# Minibinder variants against a putative transcriptional regulator

The target was a putative transcriptional regulator from Pseudomonadota.

Target sequence: MTLTLRGLERDGLVSRTVFATVPPRVDYDLTELGHSLKPQLEMLSAWASNNRQAIEQARAKFDQQSSPATSAEDTLRT

Starting binder sequence: SFEQNWRDFADLLHSLITNAIAKGAMSPMDAKHIFNTLAELFKLFGKTEKDPDEKRIYRKMSRKLRRDKVMVLKKFGVYSPEDAN

Computed backbone of the complex, before any changes:
């Protein structure tokens, strides 16, 4: 988890603050850039929800055409 | 709804990552980093959110992304007890 937060810090999405307490405490907070990411993710989440049925239908169609025993593997065997 | 949008996002992400690993286009370690990164982002979204309903949903999302991480790692046989955190 710490490595993940340091990556976010490196990308400027979070800021790290060290407090000289006993024991020492480190806080991570969103930067302005980090906060700007939220509406973008919200738009993507709406897209996912609006297209859920279409994605499920496409998946079902693919799975029927590509049953577990089918695909390029089956073609090569026949 | 706001909550359903986030749930559908997480479920789509789960499916895309699962397919990418199955095709060899992504390693399970890369998937672990993606889930951990998003989980931390949602935790921080919850930390700063003043609307209690949205705050709760962001916290739920962070937990869901950690659970989805575990499910994916188990599916591909690379789960370790450290990954439960």

All structures and outcomes here were computed, not measured, and real binding may differ.

## 1. W6→Y

In the binder's first helix, W6 lay against target L41, E42 and S45. The tyrosine mutant was predicted to bind better and replaced the starting design as the incumbent.

Y6 kept target E42 and S45 but gave up L41. Elsewhere, binder F2 reached target E42, binder F42 met target L41 and binder F45 met target L37, while binder D8 left target A48. The smaller ring may have let neighbouring side chains settle against the target helix.

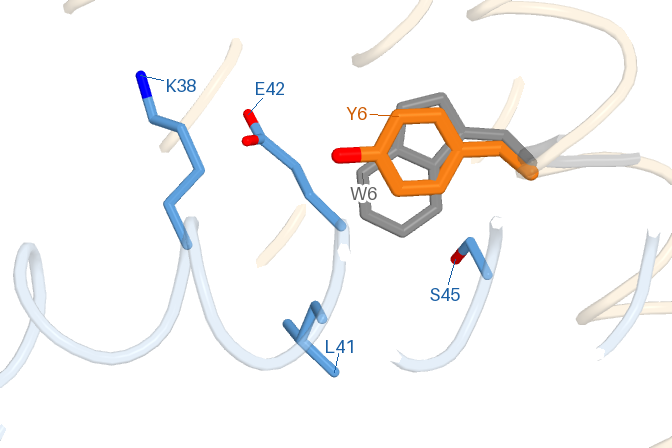
W6→Y with target K38, L41, E42 and S45, showing the old side chain in gray, the new one in orange and target residues in blue. These views use one predicted model apiece and draw its polar contacts as dashes; a bond that most other predictions lack is treated as absent in the text.

## 2. L44→W

Binder L44, in the second helix, nestled among target V14, Y28 and L30, all on strands. Predicted binding was worse with tryptophan, and the incumbent stayed.

W44 touched target Y28, D29 and L30 but not V14. Binder K47 lost its hydrogen bond to the target Y28 backbone, binder L12 left target W47, and binder E40 shifted from target L5 to L8. The bulky indole probably fitted poorly against the strands and displaced its neighbours.

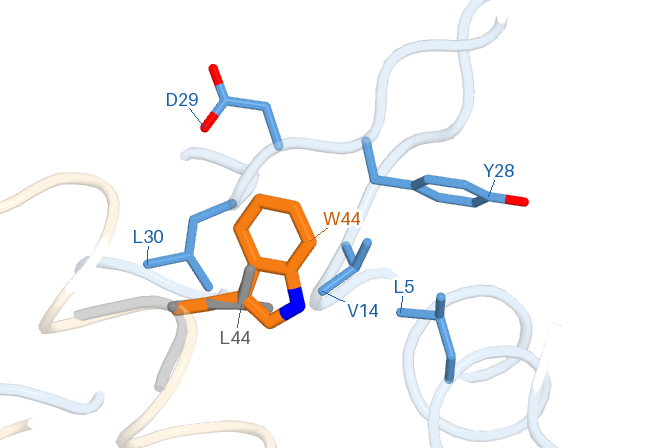
L44→W with target L5, V14, Y28, D29 and L30.

## 3. T48→S

At the end of the binder's second helix, T48 rested against target H35. Serine gave better predicted binding and was carried forward.

S48 only grazed target L30 and H35. Serine keeps threonine's hydroxyl without its methyl group, which might have eased crowding, though the contacts offered no clear explanation.

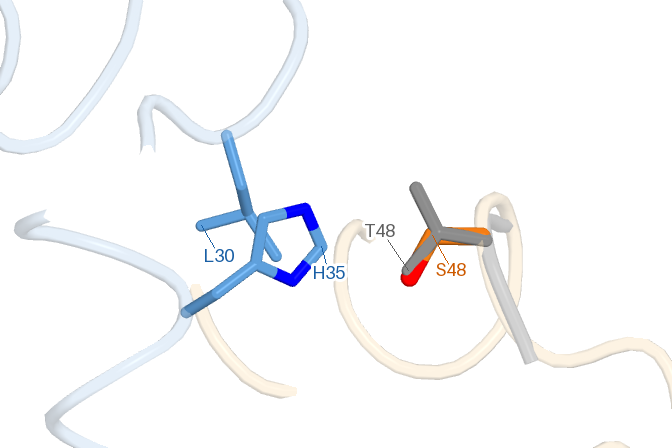
T48→S with target L30 and H35.

## 4. N5→L and F9→R

Both substitutions fell in the binder's first helix. N5 touched target S45, A46 and S49 and hydrogen-bonded to S49, while F9 lay against target L44 and S45. The mutant was predicted to bind far worse than the incumbent and was dropped.

It could not be placed reliably on the target, so its contacts were unknown. Arginine put a charge where a ring had covered a leucine, and L5 in the binder could not form asparagine's side-chain hydrogen bond. Either change could have been responsible.

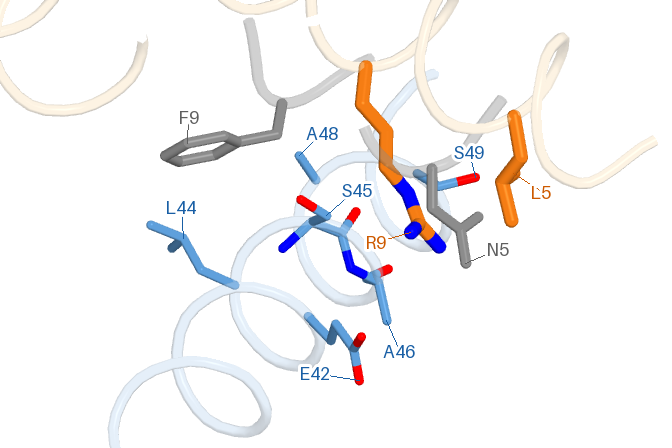
N5→L and F9→R with target E42, L44, S45, A46, A48 and S49.

## 5. F9→Y and F45→R

Binder F9 contacted target L44 and S45, and binder F45, in the second helix, sat among target L30, L37, K38 and L41. Together the substitutions made predicted binding far worse, and neither was kept.

No dependable arrangement of the complex emerged. Arginine seemed ill suited to a patch of leucines beside a lysine, offering a like charge in place of a nonpolar ring. The added hydroxyl at position 9 may also have contributed.

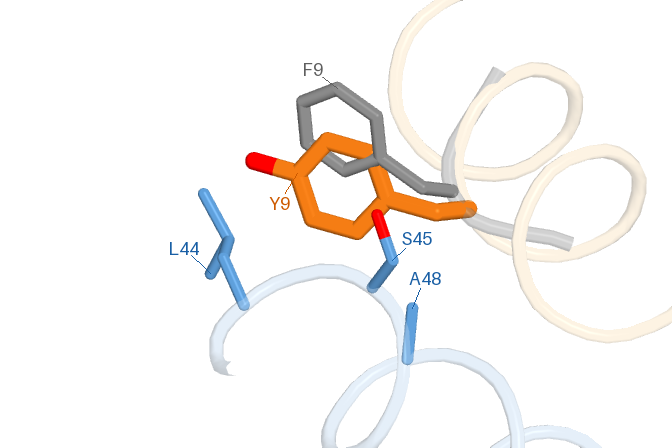
F9→Y, laid onto the earlier design's pose, with target L44, S45 and A48.

## 6. L41→V and K47→Y

In the second helix, binder L41 touched target L8, while binder K47 hydrogen-bonded to the backbone of target Y28 and formed a salt bridge with D29. This mutant was predicted to bind far worse, leaving the incumbent in place.

V41 still reached target L8, but Y47 found no lasting partner, and binder L44 lost target V14. Removing the lysine's polar links plausibly loosened the helix from the strands, although the shorter valine could have shared the blame.

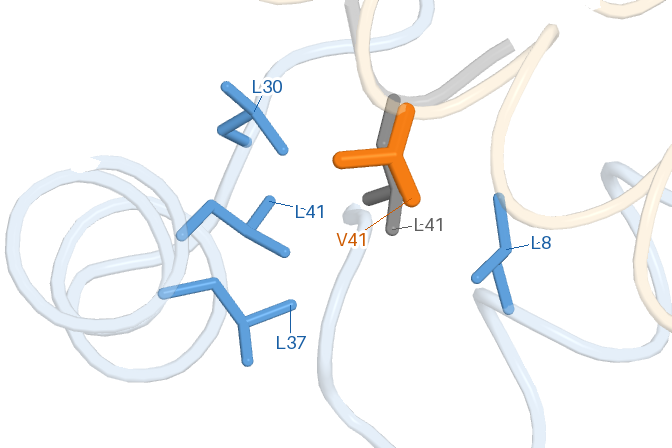
L41→V with target L8, L30, L37 and L41.

## 7. F2→L and D30→K

Binder F2, at the start of the first helix, leaned on target E42. Binder D30, in the second helix, had no consistent contact with the target. The pair was predicted to bind better, and the mutant became the incumbent.

L2 still touched target E42, and K30 remained without a steady partner, so the contacts did not explain the gain. An aromatic ring appeared unnecessary at position 2, but neither substitution could be credited alone.

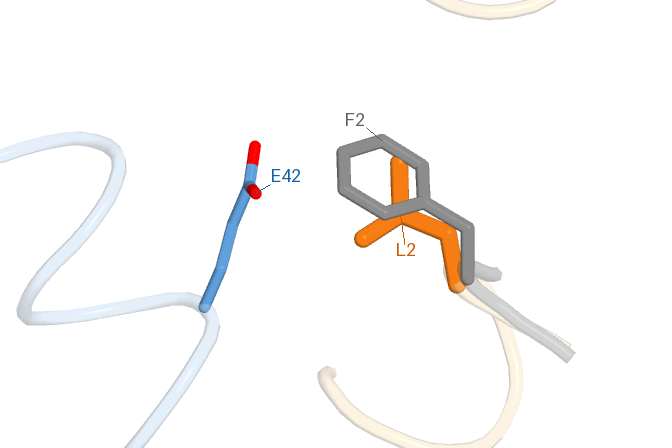
F2→L with target E42.

## 8. L41→M and E49→R

Binder L41 lay against target L8, and binder E49, in the loop after the second helix, formed a salt bridge with target K38. Modelled binding worsened, so both substitutions were set aside.

M41 reached target L30 as well as L8, while binder T37 lost target L8. R49 placed a positive charge close to target K38. Turning attraction into repulsion was a likely cost, though its effect was not separated from the methionine's.

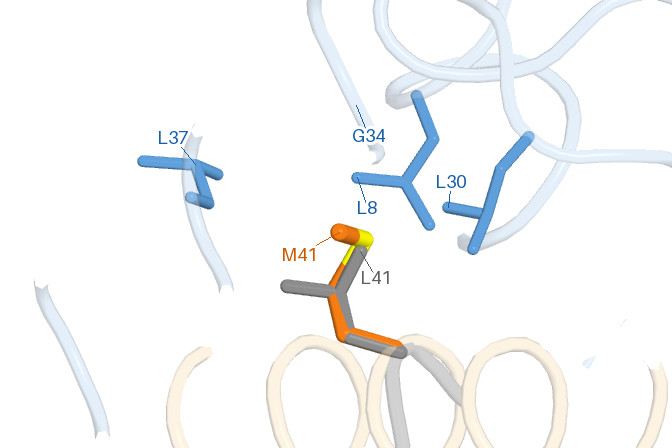
L41→M with target L8, L30, G34 and L37.

## 9. K75→L

In the binder's third helix, K75 made no persistent contact with the target. The leucine mutant was predicted to bind about as well as the incumbent and was not adopted.

L75 did not engage the target either, consistent with a position that contributed little to the interface.

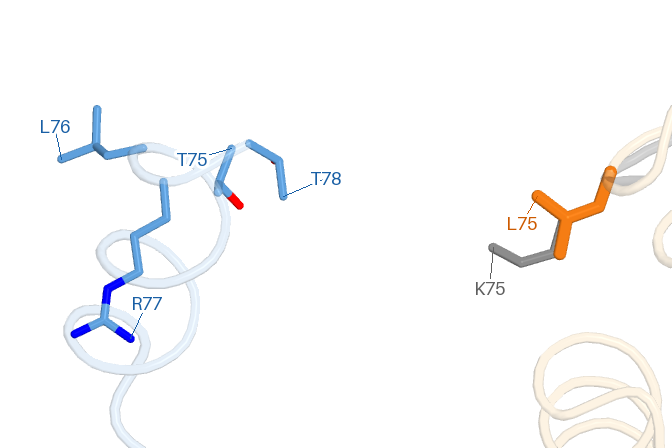
K75→L with target T75, L76, R77 and T78.

## 10. D8→L

Binder D8, in the first helix, touched target S49 and hydrogen-bonded to it. With leucine there, the design was predicted to bind far worse, and aspartate stayed.

The leucine lay against target S49 and R52, but the hydrogen bond was gone, and binder L12 lost target I55. A nonpolar side chain was probably a poor partner for a serine and an arginine, both of which suit a carboxylate.

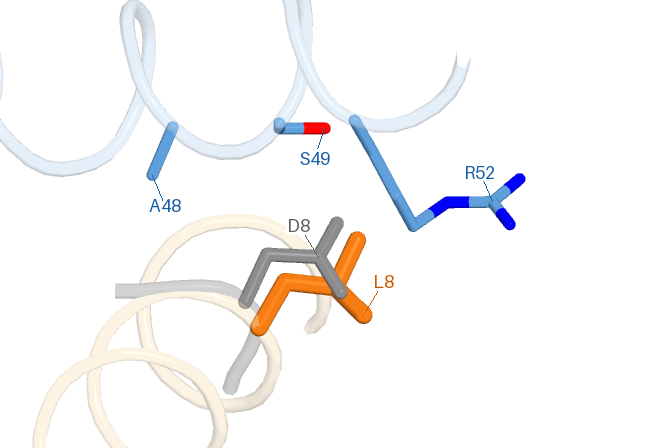
D8→L with target A48, S49 and R52.

## 11. E40→R

In the second helix, binder E40 rested on T4 and L5 near the target's N terminus. Arginine was predicted to bind worse and was not retained.

R40 kept target L5 but lost T4. Its greater length or its positive charge may have suited the start of this target helix poorly.

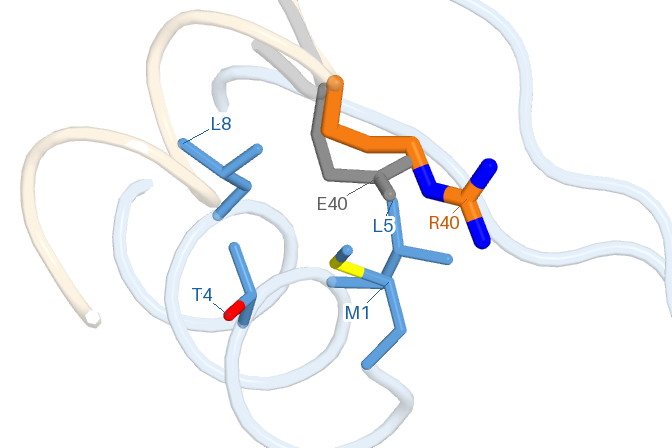
E40→R with target M1, T4, L5 and L8.

## 12. E40→D

The same binder glutamate, in contact with target T4 and L5, was shortened to aspartate. Predicted binding was essentially unchanged, and the incumbent stood.

D40 hydrogen-bonded to target T2 and T4 and still touched L5. Binder H33 also reached target T4, but binder F45 lost target L37. The gains and the loss may have cancelled, or the new hydrogen bonds may have been worth little more than bonds to water.

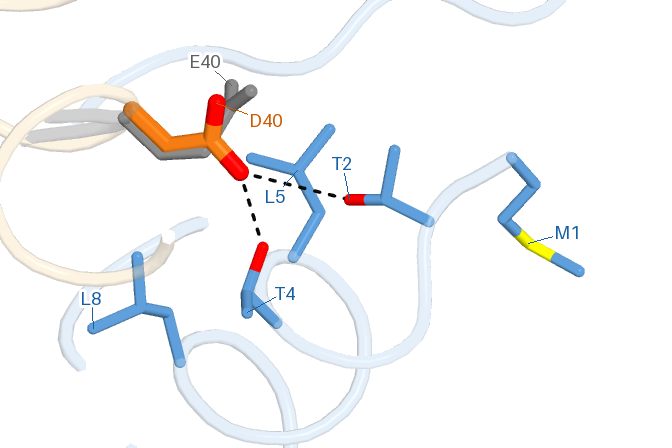
E40→D with target M1, T2, T4, L5 and L8.

## 13. F9→Y and L44→V

Binder F9 sat against target L44 and S45, and binder L44 against target V14 and L30. The combination was predicted to bind far worse and was discarded.

Both new residues kept those partners, yet binder T37 and L41 lost target L8, and binder F45 lost target L37. The shorter valine may have changed how the second helix sat, or the tyrosine hydroxyl may have been hard to bury. Both mutants carrying F9→Y fared badly, but neither isolated it.

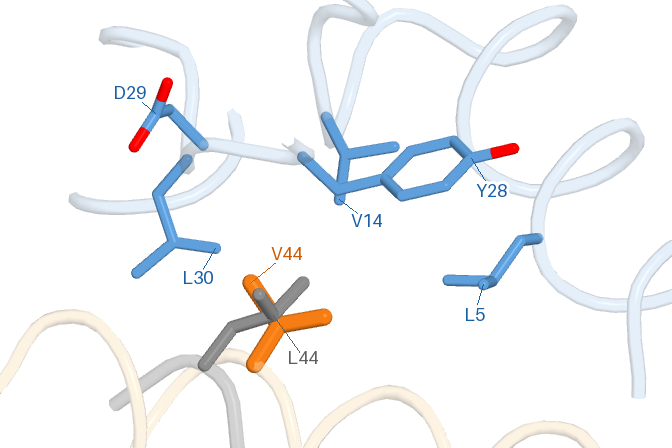
L44→V with target L5, V14, Y28, D29 and L30.

## 14. N36→S

In the incumbent's second helix, N36 only brushed target M1 and T4. Serine left predicted binding about the same and was not carried forward.

S36 made glancing contact with target T4. The position was probably too peripheral for this exchange of small polar residues to matter.

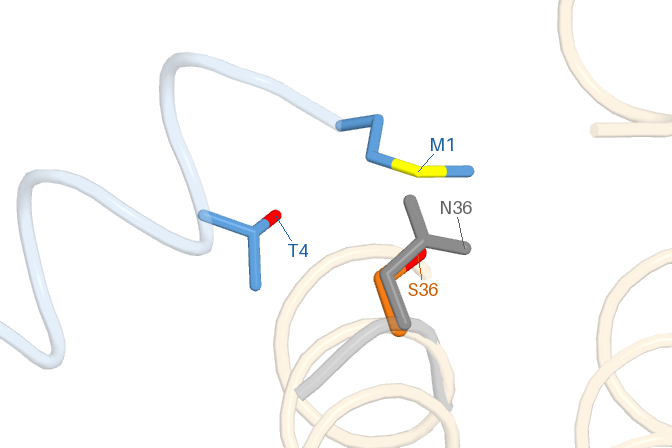
N36→S with target M1 and T4.

## 15. E40→A and Y58→Q

Binder E40 touched target T4 and L5, and binder Y58, in the third helix, lay against target K38. This mutant was predicted to bind better and took over as the incumbent.

A40 just skimmed target M1, T4, L5 and L8, and Q58 lightly touched target K38 and E42. Binder E54 gained a salt bridge with target K38. Removing the tyrosine ring may have given E54 access to the lysine, and alanine may have fitted more easily near the target's N terminus. Their contributions could not be separated.

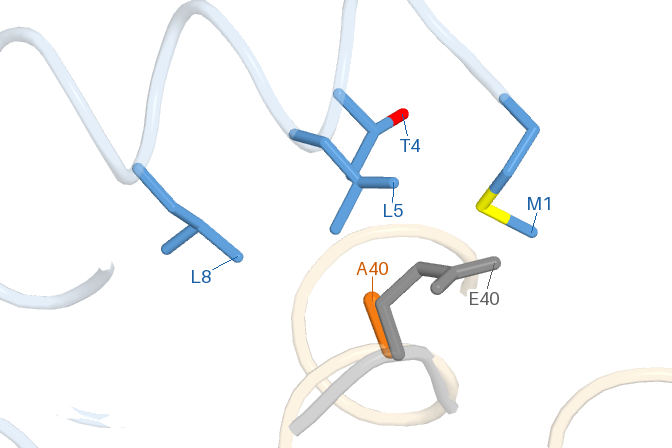
E40→A with target M1, T4, L5 and L8.

## 16. F42→L

Binder F42, in the second helix, contacted target L41. Leucine made predicted binding worse, so phenylalanine remained.

L42 still touched target L41, and binder Y6 and F9 now reached it too, but binder F45 no longer did. The larger ring may have supported a better arrangement of the aromatic cluster around that leucine.

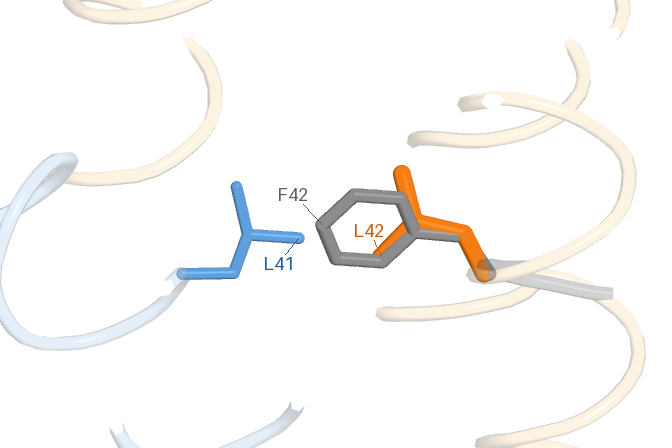
F42→L with target L41.

## The final design

The best design overall was mutant 15, which carried F2→L, W6→Y, D30→K, E40→A, T48→S and Y58→Q. It was predicted to bind far better than the start, with a confidently modelled interface.

Final binder sequence: SLEQNYRDFADLLHSLITNAIAKGAMSPMKAKHIFNTLAALFKLFGKSEKDPDEKRIQRKMSRKLRRDKVMVLKKFGVYSPEDAN

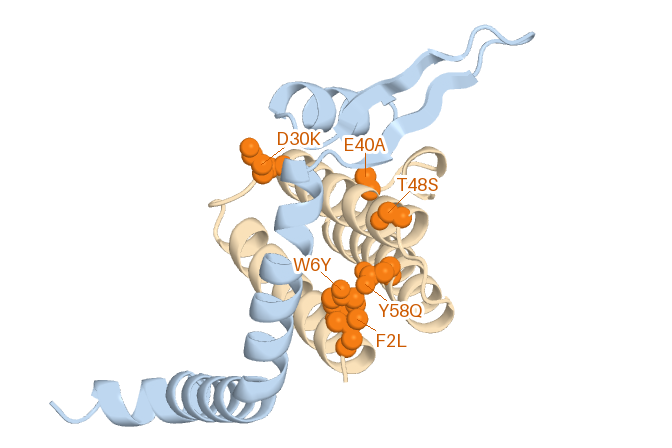
The final complex, with the target in pale blue, the binder in pale orange and side chains that differ from the start as orange spheres.

## What this target wanted from a binder

The predictions favored a hydrophobic centre spread across the binder's first two helices. Binder F9 covered target L44, binder F42 and F45 shared target L41, and F45 also reached target L30 and L37. Leucines at binder positions 41 and 44 met target L8 and the V14 and L30 patch, respectively. Size seemed to matter, since both a larger residue at 44 and a smaller one at 42 worsened predicted binding.

Around that centre, the favored designs kept matched polar partners. Binder N5 and D8 hydrogen-bonded to target S49, and binder S15, never varied, to target R59. Binder K47 held target D29 and the Y28 backbone, while acidic binder E49 and E54 paired with target K38. Modest trimming was favored at binder positions 6 (tyrosine) and 48 (serine), whereas L2, K30, A40 and Q58 were supported only in pairs.

The predictions argued against leucine at binder position 8 or 42, tryptophan at 44 and arginine at 40. With less certainty, because the substitutions came in pairs, they also disfavored arginine at 9, 45 or 49, tyrosine at 9, and giving up the lysine at 47.